User: The target is the bacillithiol system redox-active protein YtxJ, from an Acidobacteriota bacterium.

Target sequence: MIVDLRQDHDLEDLVDRSKTDPVLIFKHSTQCPISAQAYEEFTDFAEGARGLVCGAVLVIENRRLSNAIAERFGLRHESPQALLIKDGRVVWHASHWSITSESLTEALVSYAESTHQRN

Starting nanobody sequence: DVQLQESGGGLVQAGGSLRLSCAASGSTFPAIFSGWWRQAPGKEREFVARILVSGIIRLADSVKGRFTISIDSAENTLALQMNRLKPEDTAVYYCFAFYRREYWGQGTQVTVSS

All structures and binding outcomes here are computed, not measured.

What happens with threonine in place of the binder's Leu52 and glycine in place of its Arg101?

Model: The pair is predicted to bind far more weakly than the starting design, which stays the current lead. Beforehand, Leu52 in CDR2 rests against target Thr105, while Arg101 in CDR3 touches target Asp21 and hydrogen-bonds to the backbone of Thr20. The variant has no reliable bound model, and the two swaps' effects cannot be separated.

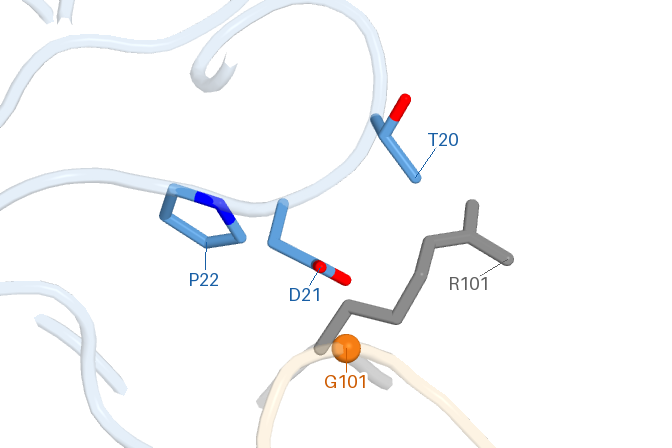
Glycine in place of Arg101, with the old side chain gray, the new residue orange, and target Thr20, Asp21 and Pro22 blue. Throughout, dashed lines are the polar contacts of just the one model drawn; some don't hold up in repeat predictions, and the text doesn't count them.

User: What about only lysine in place of Arg101?

Model: Predicted binding is again much weaker, and the binder cannot be placed with confidence. Lysine keeps the positive charge, so charge alone seems insufficient. Arginine's longer reach and broad guanidinium group may better suit the target's Thr20 backbone.

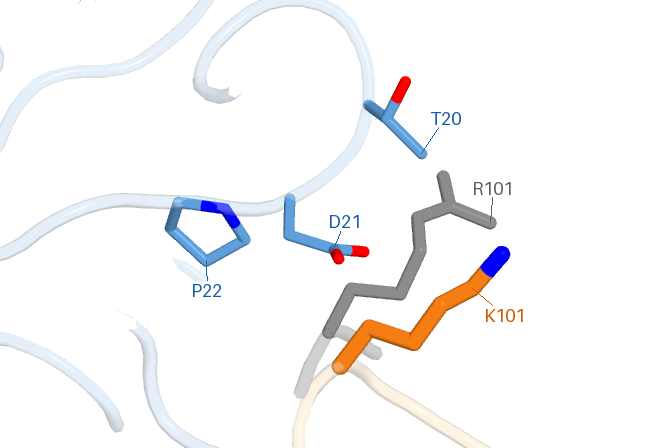
Lysine in place of Arg101, with target Thr20, Asp21 and Pro22.

User: And phenylalanine in place of Tyr99, in CDR3?

Model: This is predicted to bind more tightly and becomes the current lead. Tyrosine only grazes target Gly51, and phenylalanine, lacking the hydroxyl, just brushes target Arg50. Binder Arg101 also loses its contact with target Asp21. These changes do not explain the gain.

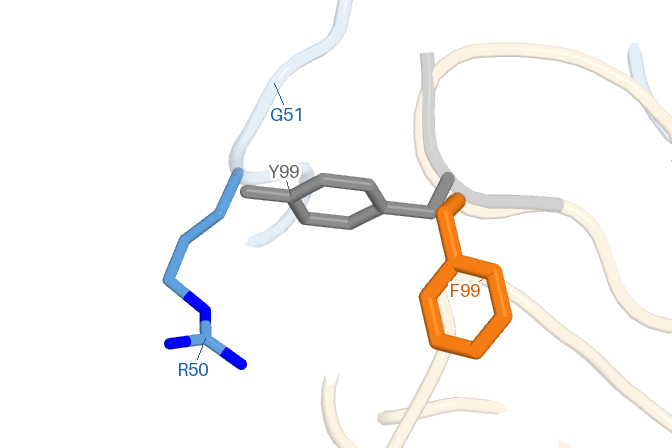
Phenylalanine in place of Tyr99, with target Arg50 and Gly51.

User: Keeping Phe99, what does glutamate in place of the binder's Leu52 do?

Model: It tightens predicted binding, so the current lead now carries Glu52 and Phe99. Like leucine, glutamate lies against target Thr105, but it brings a negative charge near target Glu106, and binder Phe98 loses touch with target Tyr111. Neither change looks helpful, leaving the reason unclear.

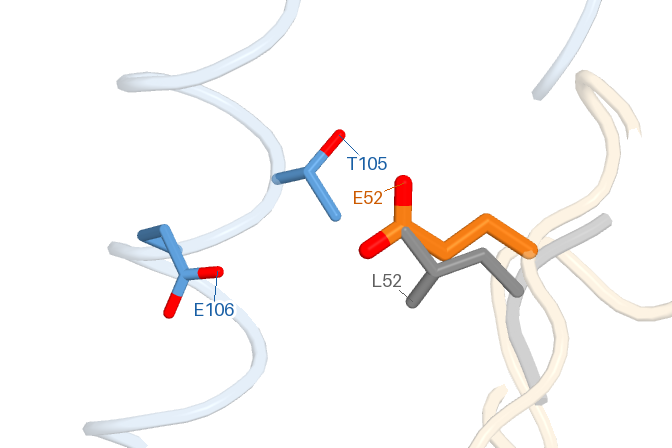
Glutamate in place of Leu52, with target Thr105 and Glu106.

User: How does isoleucine in place of Arg58, in CDR2, fare?

Model: The design is predicted to bind more weakly than the current lead. Arginine forms a salt bridge with target Glu102, whereas isoleucine finds no lasting partner. The lost bridge may contribute, and new contacts elsewhere with target Tyr111 and His116 apparently do not compensate.

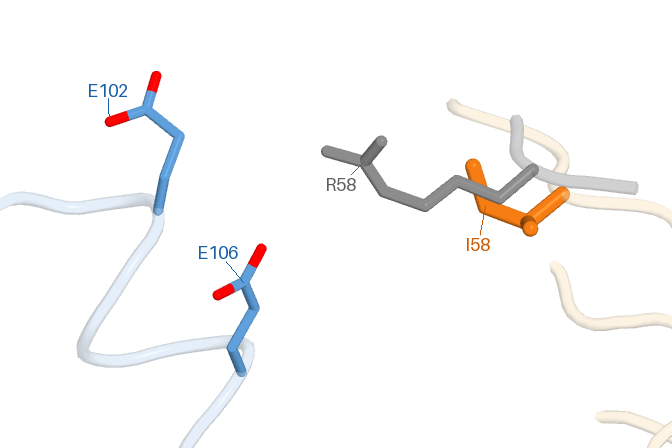
Isoleucine in place of Arg58, with target Glu102 and Glu106.

User: What about valine in place of Phe98, in CDR3?

Model: Binding is predicted to be far weaker. The phenylalanine ring sits against target Pro22 and Leu108, and with valine no dependable complex emerges. Valine is also hydrophobic, but probably too short to span this patch.

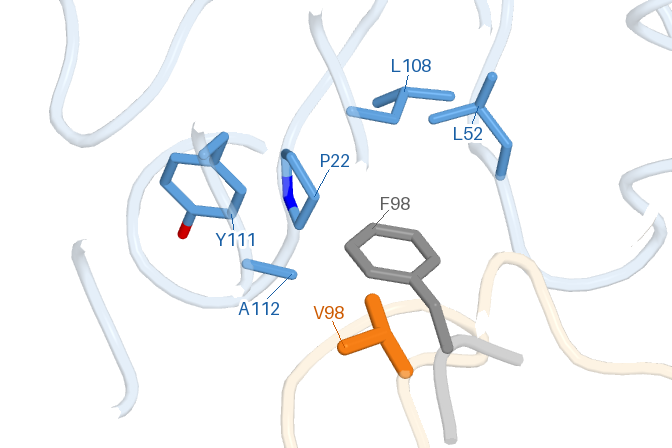
Valine in place of Phe98, with target Pro22, Leu52, Leu108, Tyr111 and Ala112.

User: And tyrosine in place of Phe33, in CDR1?

Model: This too is predicted to bind much more weakly. Phe33 meets target Leu108 and Val109, while the tyrosine variant has no trustworthy placement. That nonpolar helix surface may offer neither room nor a hydrogen-bond partner for the added hydroxyl.

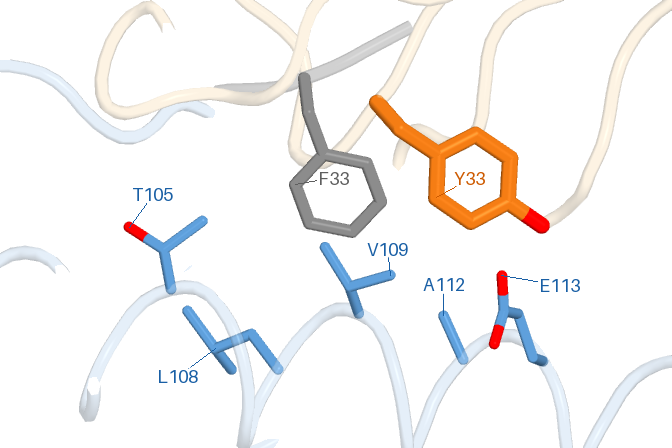
Tyrosine in place of Phe33, with target Thr105, Leu108, Val109 and Ala112.

User: What does aspartate in place of Arg58 do?

Model: It weakens predicted binding greatly. The salt bridge to target Glu102 disappears, and aspartate makes no stable contact. Binder Arg50 also trades its bridge with target Glu106 for one with Glu113. Repulsion from this acidic stretch of the target could explain why aspartate fares worse than isoleucine.

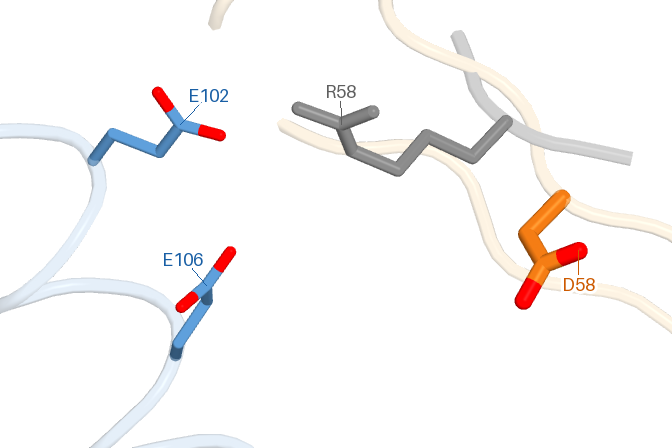
Aspartate in place of Arg58, with target Glu102 and Glu106.

User: How about isoleucine in place of Arg100, in CDR3?

Model: The prediction is for far weaker binding. Arg100, although near the target's positive Arg17, forms a salt bridge with target Asp21 and touches Gly51. Isoleucine yields no convincing bound structure, perhaps because it gives Asp21 no polar partner.

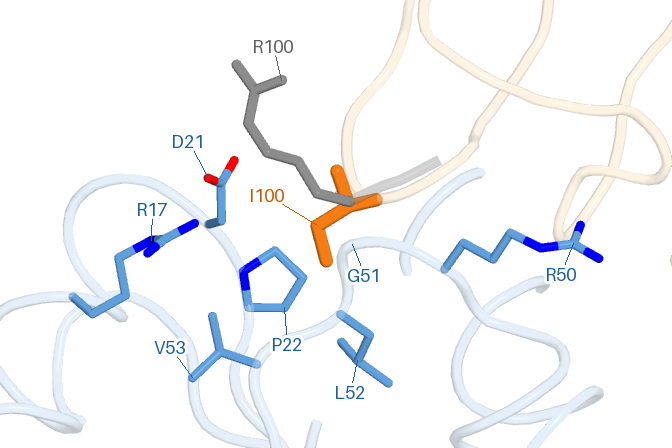
Isoleucine in place of Arg100, with target Arg17, Asp21, Pro22 and Gly51.

User: And tyrosine in place of Phe98?

Model: That swap is predicted to bind far more weakly. The ring keeps target Leu108 but exchanges Pro22 for Ala112. Binder Arg101 also loses target Pro22, though binder Ile32 gains target Leu52. The hydroxyl plausibly disturbs how CDR3 fits against the Pro22 loop.

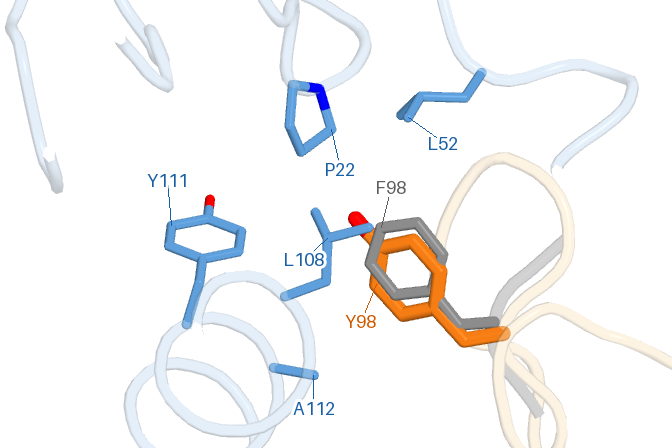
Tyrosine in place of Phe98, with target Pro22, Leu108 and Ala112.

User: What happens with proline in place of Arg58?

Model: Predicted binding is about unchanged, and the current lead stays. Proline also gives up the bridge to target Glu102 and has no persistent contact, so that bridge cannot be essential or fully explain the isoleucine result. Other changes may balance out: binder Arg50 loses its bridge to target Glu106, but binder Glu52 escapes that same negative charge, and binder Arg45 gains a hydrogen bond to the target's Glu113 backbone.

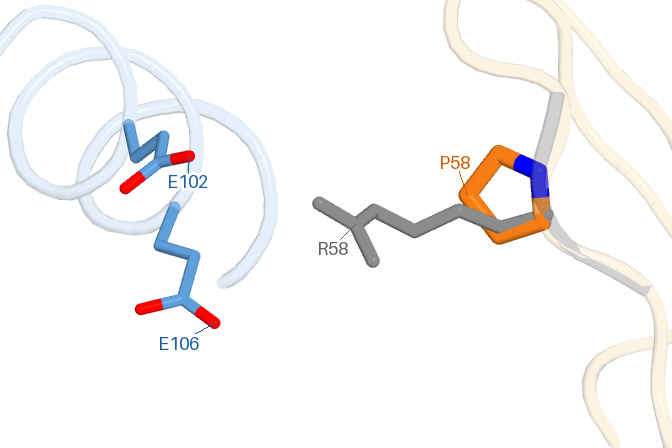
Proline in place of Arg58, with target Glu102 and Glu106.

User: Suppose one step combines tyrosine in place of Phe33 with alanine in place of Arg100?

Model: Together they are predicted to bind much more weakly. No reliable complex shows what replaces the contacts of Phe33 with target Leu108 and Val109, or of Arg100 with target Asp21 and Gly51. Tyr33 is already damaging alone, so alanine's share is unknown.

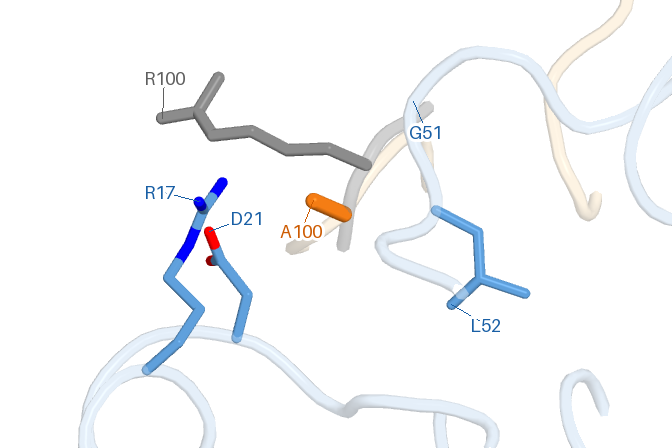
Alanine in place of Arg100, with target Arg17, Asp21, Gly51 and Leu52.

User: What about glutamine in place of Arg101?

Model: It is predicted to bind more weakly. Arginine hydrogen-bonds to the target's Thr20 backbone and leans on Pro22, while glutamine hydrogen-bonds to target Asp21 instead. That bond, with new contacts from binder Ser27 and Ile32, may explain why the loss is smaller than with lysine.

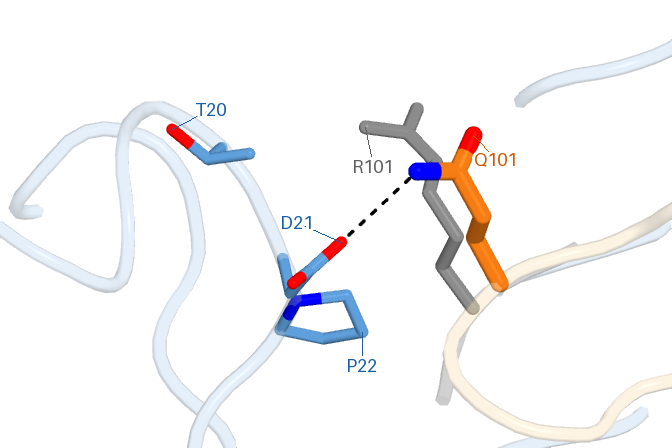
Glutamine in place of Arg101, with target Thr20, Asp21 and Pro22.

User: And lysine in place of Ile57, in CDR2?

Model: Computed binding stays much the same, and the swap is not kept. Neither side chain steadily engages the target, which probably explains the indifference, although binder Glu102 gains a contact with target Tyr111.

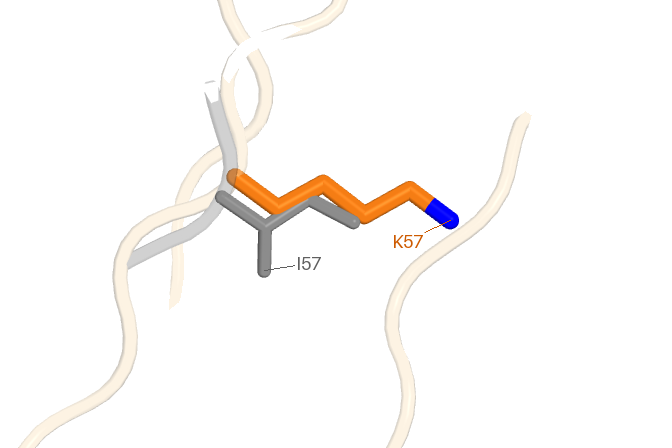
Lysine in place of Ile57, with no target residue near enough to draw.

User: What about valine in place of Phe33 together with asparagine in place of Arg100?

Model: This pair is predicted to bind more tightly and joins Glu52 and Phe99 in the current lead. Val33 stays hydrophobic, touching target Thr105 and Val109 where phenylalanine touches Leu108 and Val109. Asn100 keeps contact with target Asp21 and Gly51, replacing the Asp21 salt bridge with a hydrogen bond and removing a positive charge near target Arg17.

Elsewhere, binder Arg45 gains a salt bridge to target Glu113, binder Val53 meets target Gly48, and binder Tyr94 meets target His116. Binder Glu52 is also no longer close to target Glu106. Less repulsion and broader contact may both help, but neither swap can be credited alone.

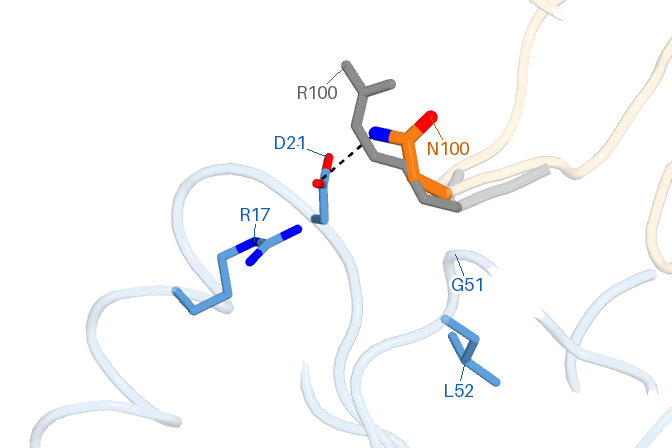
Asparagine in place of Arg100, with target Arg17, Asp21, Gly51 and Leu52.

User: What does glutamine in place of the binder's Glu102, in CDR3, do?

Model: It makes predicted binding far weaker and is not kept. Glutamate lies against target Tyr111, Ala112 and Thr115, hydrogen-bonding to Thr115. Glutamine bonds to target His116 instead, and the binder shifts. Despite some new contacts, binder Val33 loses target Thr105 and Val109, and binder Trp37 loses target Glu113. The carboxylate may therefore help hold the binder in register along the helix.

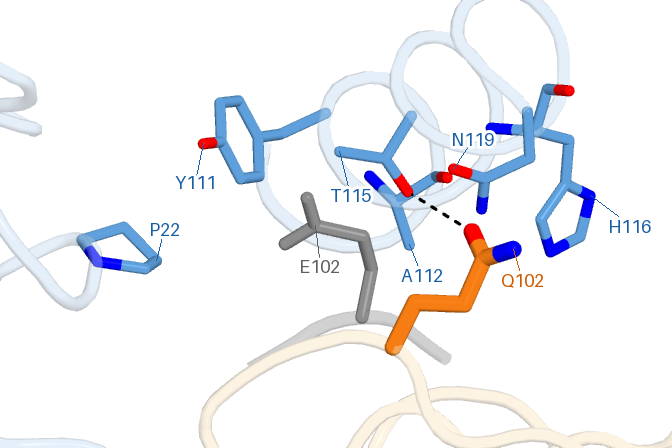
Glutamine in place of binder Glu102, with target Tyr111, Ala112, Thr115 and His116.

User: Which design is best overall?

Model: The one carrying Val33, Glu52, Phe99 and Asn100. It is predicted to bind far more tightly than the start, with a confidently modelled interface.

Final sequence: DVQLQESGGGLVQAGGSLRLSCAASGSTFPAIVSGWWRQAPGKEREFVARIEVSGIIRLADSVKGRFTISIDSAENTLALQMNRLKPEDTAVYYCFAFFNREYWGQGTQVTVSS

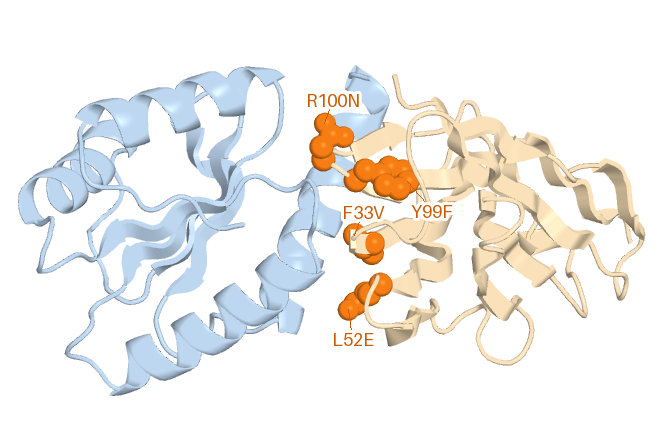
The final complex, with the target pale blue, the binder pale orange and the changed side chains as orange spheres.

User: What does this target want from a binder?

Model: The predictions favor nonpolar side chains against target Pro22, Leu108 and Val109: phenylalanine at binder position 98 and, when paired with Asn100, valine at 33. They favor polar partners for the target's Thr20 and Asp21, namely arginine at binder position 101 and a hydrogen-bond donor at 100. Binder Glu102 appears to anchor the fit at target Thr115, with framework Trp37, Arg45, Tyr94 and Trp104 covering the helix around target Glu113 and His116. Binder Glu52 and Phe99 are favored for unclear reasons.

In the binder, the predictions argue against tyrosine at 33 or 98, valine at 98, isoleucine at 100, lysine or glutamine at 101, and glutamine at 102. Position 58 accepts arginine or proline but disfavors isoleucine and especially aspartate. At the main contacts, even a conservative swap can carry a large predicted cost.